# Changes to a minibinder against Pseudomonas Immunity protein 8

Target, Immunity protein 8 from Pseudomonas: MNAKLKRVHSPDIYNLENHHPECSDDFSFLLQAMIGPADEDGEESFDIEVCTPKWIEKKLGLDEVLVGMHYIIVREYNYQKIIHTIEKFLLSCSGANWNEVSKKVSRLGLWEFESYEDGGHE

Starting minibinder: RRFLYTEEEALYKARNHHKRQVELGGMSVEEAAEQSRAFLRRHGVYSPEVEEELRAIAREAEEARRRRRQ

In silico complex, binder last:
């Protein structure tokens, strides 16, 4: 069983394909990667923070620590590069069933059914 | 914490996920039910009525899984 990117959307950005950030090198937004089994209908959300090094530097401050999970870090906004990066990652997410595949995909993005018993990212 | 889904959307997602995990995920009905309960509680939509619905979906998904292996 293989994973497939079915679609992407963002609660922060109305049209991802035509988006132009106000600052080309300083932004952050939530991308919801809708991913499901390649040969089946249906999808689940894997949440990715798409951001720039300048944004991360400002977020860290002088004495903060960030756990760097589920980020796609870019120098500038490029829709196609983001999509191709996700699709490339999914090539390594094959498995015997959807539970195995979705666990591999969850390394890229925060799975909407992820357990928070082990300490959630906030 | 960001609220991304309405209660209705959360229920829709839980139903489809529960079915998918049993049919395609290799989960037992009980394993999938535990995961779905956690999700439903996080979104404030858990009820015994919803759990009864998920168990019916799981029985159908288990049958569909058997057909895929024939």
């Amino acid at each position: 069983m293989n994973a497939k990117l079915k679609r992407v959307h963002s609660p922060d950005i109305y049209n991802l394909e035509n988006h132009h950030p106000e600052c080309s090198d300083d932004f952050s937004f939530l991308l919801q990667a809708m991913i499901g089994p390649a040969d089946e209908d249906g999808e689940e959300s894997f949440d990715i923070e798409v951001c720039t090094p300048k944004w991360i530097e400002k977020k860290l401050g002088l004495d903060e620590v960030l756990v760097g999970m589920h980020y796609i870090i870019v120098r500038e906004y490029n829709y196609q590069k983001i999509i191709h990066t996700i699709e490339k990652f999914l090539l390594s997410c094959s498995g015997a069933n959807w539970n195995e595949v979705s666990k591999k995909v969850s390394r890229l993005g925060l799975w909407e059914f992820e357990s928070y018993e082990d300490g959630g990212h906030e | 914490r960001r609220f991304l889904y309405t209660e209705e959307e959360a229920l829709y997602k839980a139903r489809n996920h529960h079915k998918r995990q049993v049919e395609l995920g290799g989960m037992s009905v009980e394993e999938a039910a535990e995961q779905s309960r956690a999700f439903l509680r996080r979104h404030g939509v858990y009820s015994p009525e919803v759990e009864e619905e998920l168990r019916a979906i799981a029985r159908e998904a288990e049958e569909a899984r058997r057909r895929r292996r024939q």

All structures and binding outcomes described here were predicted by computer, and none was measured.

## Y5N/Q21T

In the binder's N-terminal loop, Y5 hydrogen-bonded to target Q32 and E112, while Q21 in helix 1 hydrogen-bonded to target N99. The Y5N/Q21T mutant ranked far lower than the start, which remained the working design. No reliable pose emerged. The shorter side chains may have failed to reach their partners, though neither change could be blamed alone.

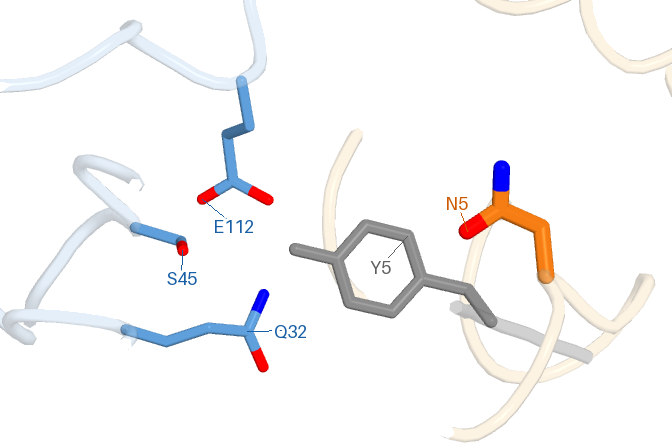
Y5N laid onto the earlier pose, with the old side chain gray, the new one orange, and target Q32, S45 and E112 blue. Dashes in these pictures mark polar contacts in a single prediction; a bond that most other predictions lack is treated as absent in the text.

## K13H

K13H replaced a helix 1 lysine that formed a salt bridge with target E112. This mutant ranked lower. Its placement was uncertain, but histidine, shorter and mostly uncharged, probably could not maintain the bridge.

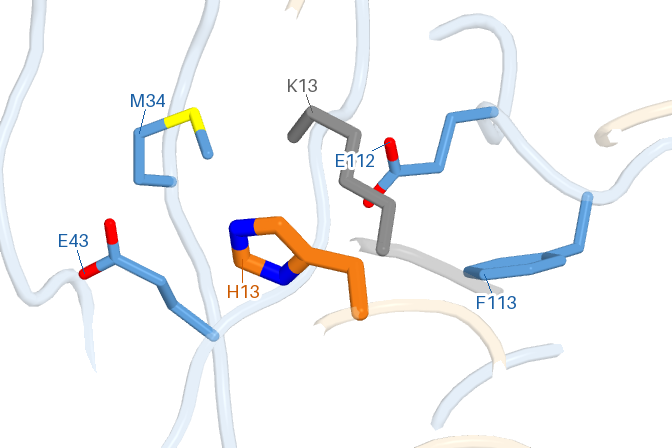
K13H beside target M34, E43, E112 and F113.

## A14V

A14V enlarged a helix 1 alanine that grazed target F113. The mutant ranked higher and became the working design. Valine still only brushed F113. Elsewhere, binder Q21 gained packing against target N99 and W111 and a hydrogen bond to S102, while binder Y5 lost its hydrogen bonds and L4 left target P11. The extra bulk may have subtly reseated the helix, but the local contact did not explain the gain.

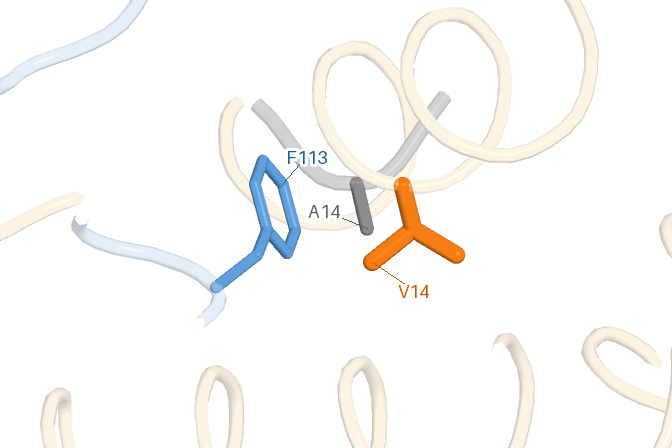
A14V next to target F113.

## R1I/K13R

R1I/K13R changed the binder's first residue, which lightly touched target P11, H121 and E122, and the lysine paired with target E112. It ranked far lower than the working design. The pose shifted, and I1 had no stable contact. R13 bridged to target E43 and E112 and hydrogen-bonded to the E43 backbone, but sat near the positive target R7. Repulsion may have offset the added bonds, although the two changes were not separated.

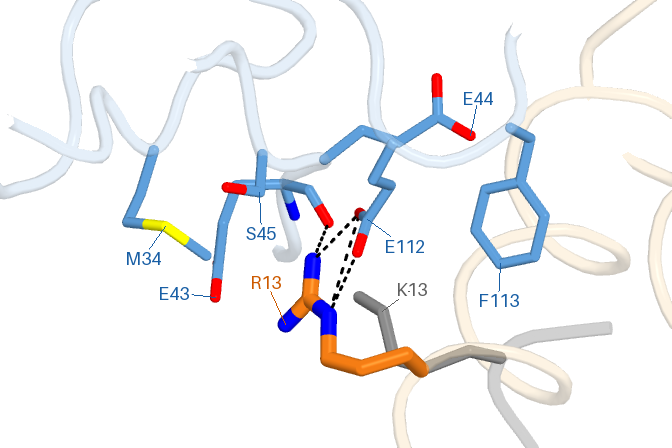
K13R among target M34, E43, E44, S45, E112 and F113.

## Q35R

In helix 2, binder Q35 rested against target W111 and F113. With Q35R, the design ranked lower. Arginine kept the W111 contact and hydrogen-bonded to the F113 backbone instead of packing against that residue. Binder Q21 and L24 gained contacts, while Q21 lost its packing on target N99. This mixed picture offered no clear cause.

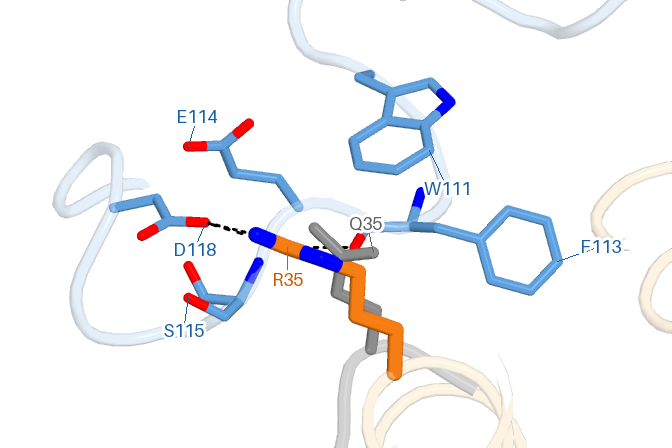
Q35R with target W111, F113, E114, S115 and D118.

## R1K/K13M

R1K/K13M altered both the loosely engaged N-terminal arginine and the binder's salt-bridge partner for target E112. The pair ranked far lower, and the complex could not be modelled with confidence. Methionine resembles lysine in shape but lacks its charge, so a lost bridge was a plausible cause, though R1K may have contributed.

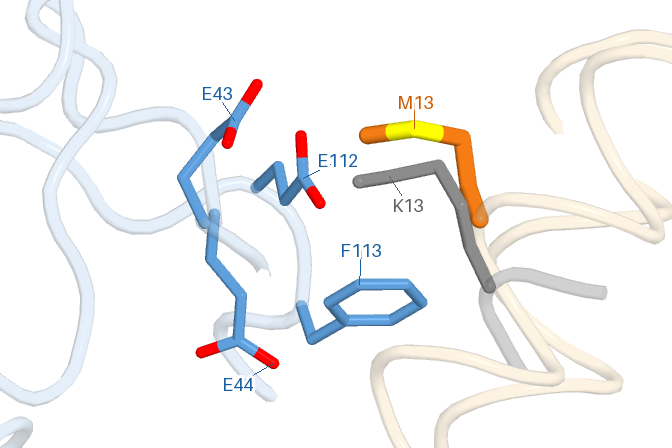
K13M near target E43, E44, E112 and F113.

## K13Y

K13Y put an aromatic ring in place of the lysine facing target E112. It ranked far lower and gave no dependable pose. Together, the mutants at this position suggested a need for both lysine's positive charge and its slender shape.

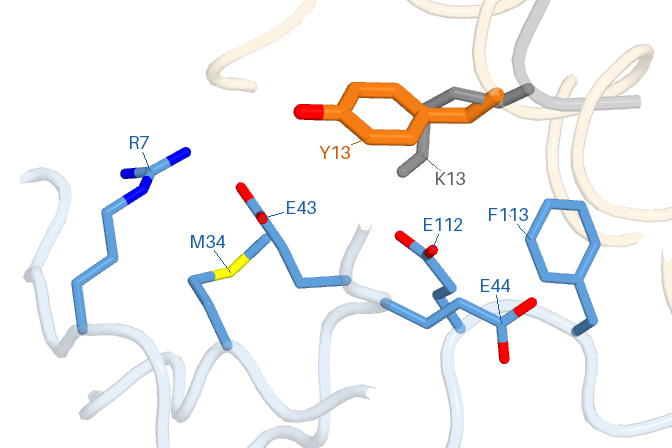
K13Y amid target R7, M34, E43, E44, E112 and F113.

## F3R

Binder F3, in the N-terminal loop, lay against target H9. The F3R mutant ranked far lower. Arginine found no lasting partner, and binder Q21 lost its hold on target N99, S102 and W111, although binder R2 and L4 gained contacts with target P11. A flat, nonpolar ring probably suited this surface better than a flexible, charged chain.

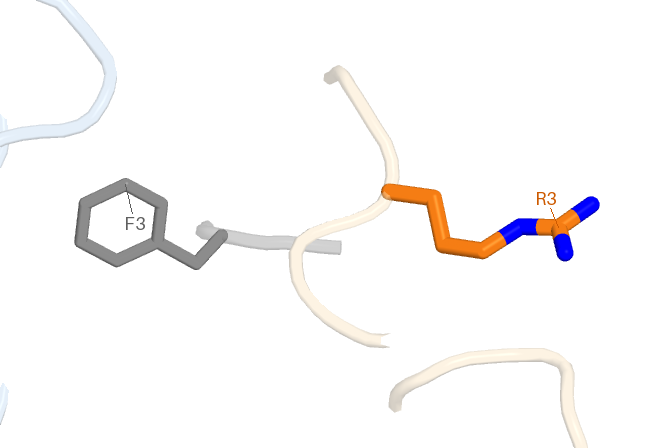
F3R, with the old binder laid onto the new pose and no target residue close enough to draw.

## H17Y

H17Y enlarged a helix 1 histidine nestled against target W111 and F113. The result ranked far lower, with no trustworthy placement. Tyrosine's longer ring may have been too large for the space beside these aromatic residues.

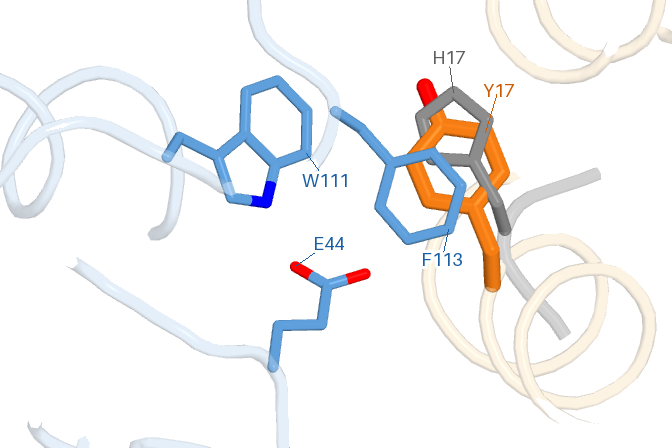
H17Y beside target E44, W111 and F113.

## R2H

Loop residue R2 of the binder made only glancing contact with target P11. R2H ranked about level with the working design and was not carried forward. Histidine formed a hydrogen bond to target D47, perhaps worth little because exposed polar groups already bond to water.

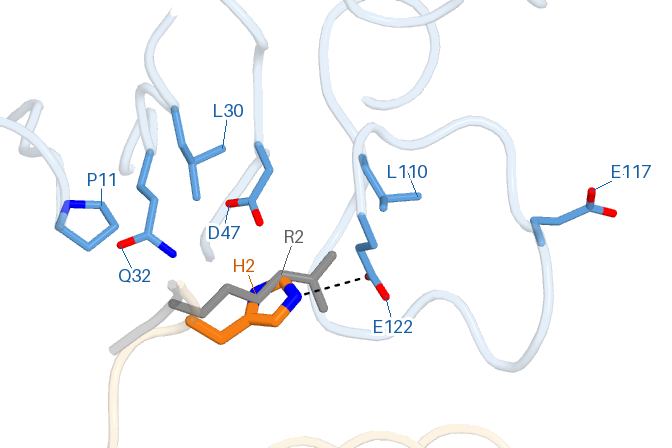
R2H with nearby target residues, including P11, L30, Q32 and D47.

## H17I

H17I exchanged the binder ring lying against target W111 and F113 for a branched hydrocarbon. This mutant ranked far lower, and its pose was unresolved. Hydrophobicity alone apparently could not replace histidine's compact, flat and polar ring.

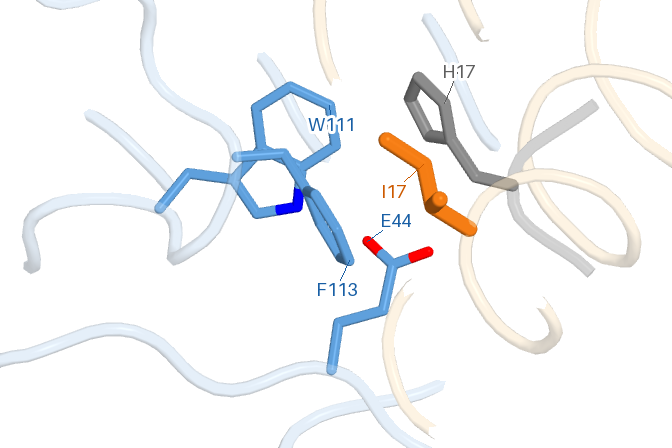
H17I near target E44, W111 and F113.

## E7A/R20L

E7A/R20L changed two helix 1 residues: E7 had no consistent target contact, and R20 leaned on target W98. The mutant ranked far higher and became the working design, with A14V retained.

A7 made no stable contact either, but L20 packed against target P37, G42, E43, E44 and W98. The pose shifted, and binder F3 gained packing on target P11, L30 and Q32, while binder Q21, Q35 and R42 gave up some contacts. Leucine plausibly fitted the nonpolar faces of target P37 and W98 without burying a charge. However, E7A also removed a negative charge from a binder facing an acidic target, so the credit could not be assigned.

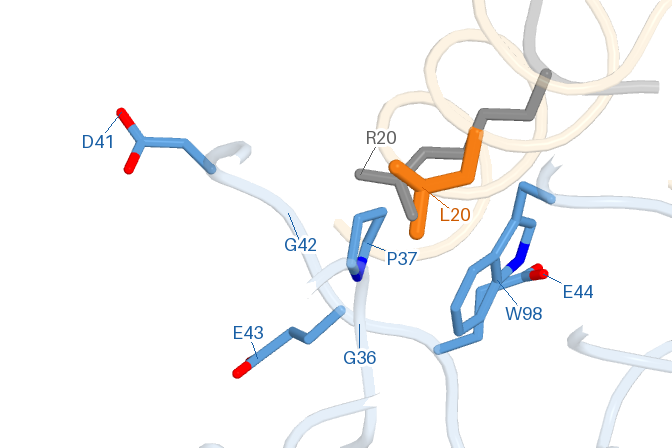
R20L among target G36, P37, D41, G42, E43, E44 and W98.

## R1P/Q21M

Binder R1 now formed a salt bridge with target E49. Binder Q21 hydrogen-bonded to target E44, N99 and S102 and packed against W98 and W111. R1P/Q21M ranked lower than the new working design. Proline held no steady contact, and methionine packed against target W98, N99 and W111 without the hydrogen bonds. Binder R2 picked up bridges to target D12 and E49, but binder F3 and Y5 lost contacts. Polar interactions lost through either change could have explained the drop.

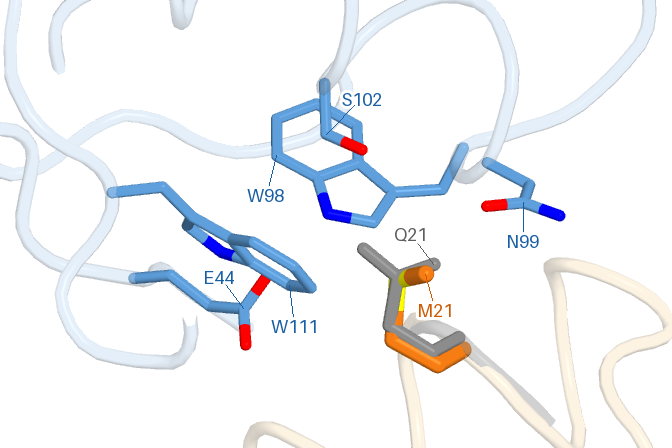
Q21M with target E44, W98, N99, S102 and W111.

## Y5N/H17M

In the working design, Y5 again hydrogen-bonded to target Q32 and E112, and binder H17 bonded to target E44 while resting against W111 and F113. Y5N/H17M ranked far lower and yielded no convincing pose. Each change removed a ring that combined packing with hydrogen bonding, so either or both may have mattered.

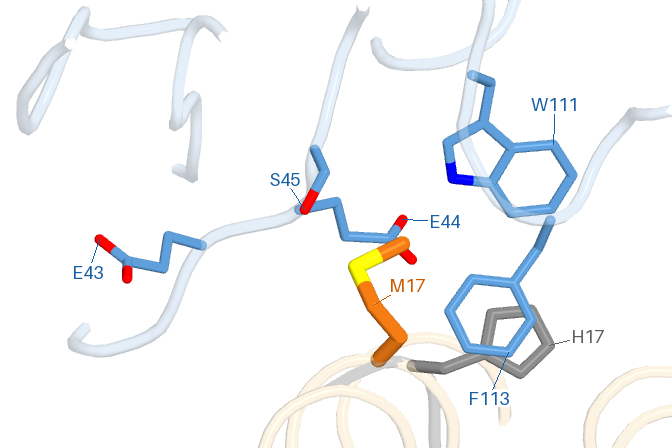
H17M laid onto the earlier pose, near target E43, E44, S45, W111 and F113.

## L20I

L20I moved the branch point of the binder side chain touching target P37, G42, E43, E44 and W98. It ranked far lower. Isoleucine kept all those partners except P37, and binder N16 lost its packing on target E43. Since the two side chains are isomers, the site appeared to select for shape as well as hydrophobicity.

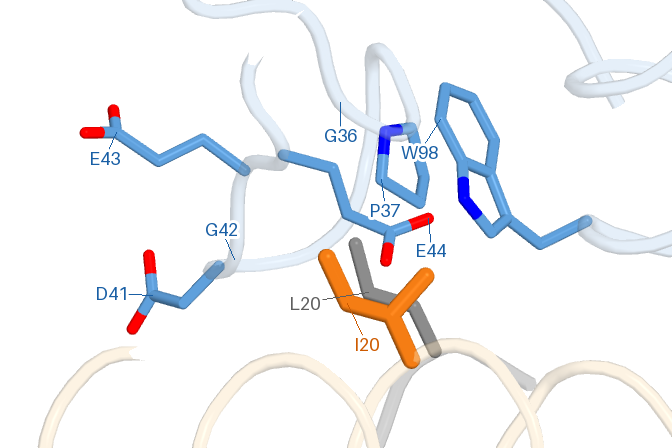
L20I amid target G36, P37, D41, G42, E43, E44 and W98.

## K19R

In helix 1, binder K19 skimmed target E40 and D41. The K19R mutant ranked lower. Arginine made a salt bridge with E40 and a hydrogen bond to the D41 backbone, and other contacts appeared elsewhere. However, binder Y12 and K13 lost hydrogen bonds to target E43 and Q32, respectively, which may have outweighed the gains.

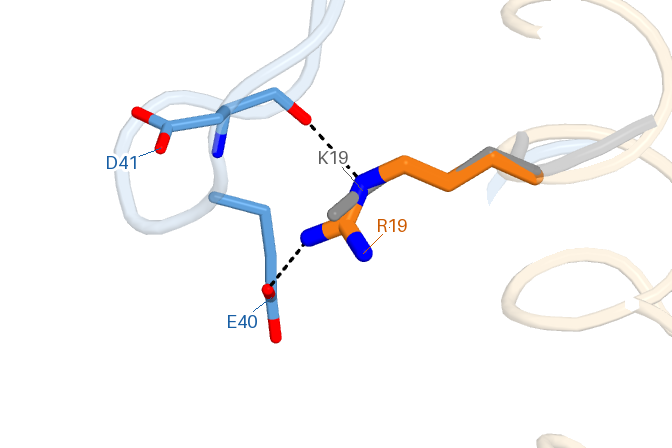
K19R beside target E40 and D41.

## S36I

S36I enlarged a helix 2 serine that only just reached target F113. The mutant ranked far lower and could not be placed reliably. Isoleucine may have crowded the packing around F113.

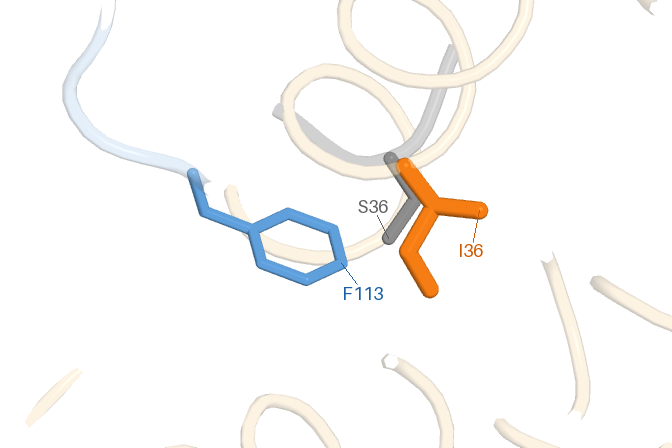
S36I laid onto the earlier pose, next to target F113.

## The final design

The best design carried E7A/A14V/R20L, ranked far higher than the start, and had a confidently predicted interface.

Final sequence: RRFLYTAEEALYKVRNHHKLQVELGGMSVEEAAEQSRAFLRRHGVYSPEVEEELRAIAREAEEARRRRRQ

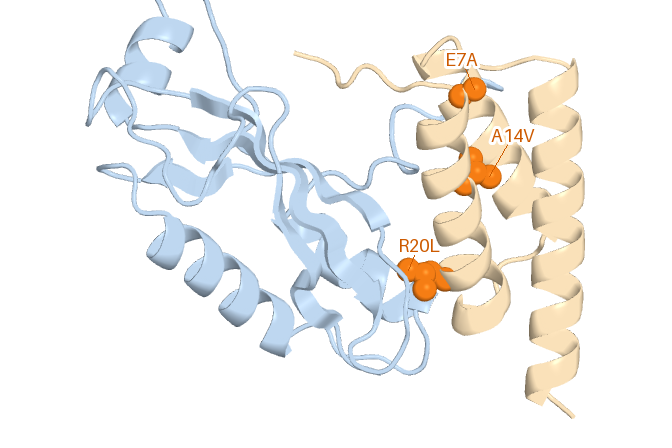
The final complex, with the target pale blue, the binder pale orange, and the E7A/A14V/R20L side chains as orange spheres.

## What this target wants from a binder

The predictions favored an interface centered on binder helix 1. Position 20 suited leucine, whose shape reached both target P37 and W98. Position 13 suited lysine, bridging to target E112 and hydrogen-bonding to Q32 and S45. Position 17 suited histidine, bonding to target E44 while packing against W111 and F113. Glutamine at position 21 linked target E44, N99 and S102, although it was never changed alone.

Around this core, the models favored valine at binder position 14 beside target F113, and phenylalanine at position 3 across target H9, P11 and L30. Binder Y5 and F39 added contacts with target E112, while position 2 tolerated histidine.

The predictions argued against replacing binder K13 or H17, putting arginine at positions 3, 19 or 35, and placing isoleucine at positions 20 or 36. Added salt bridges did not ensure a higher rank, and close fit appeared to matter more.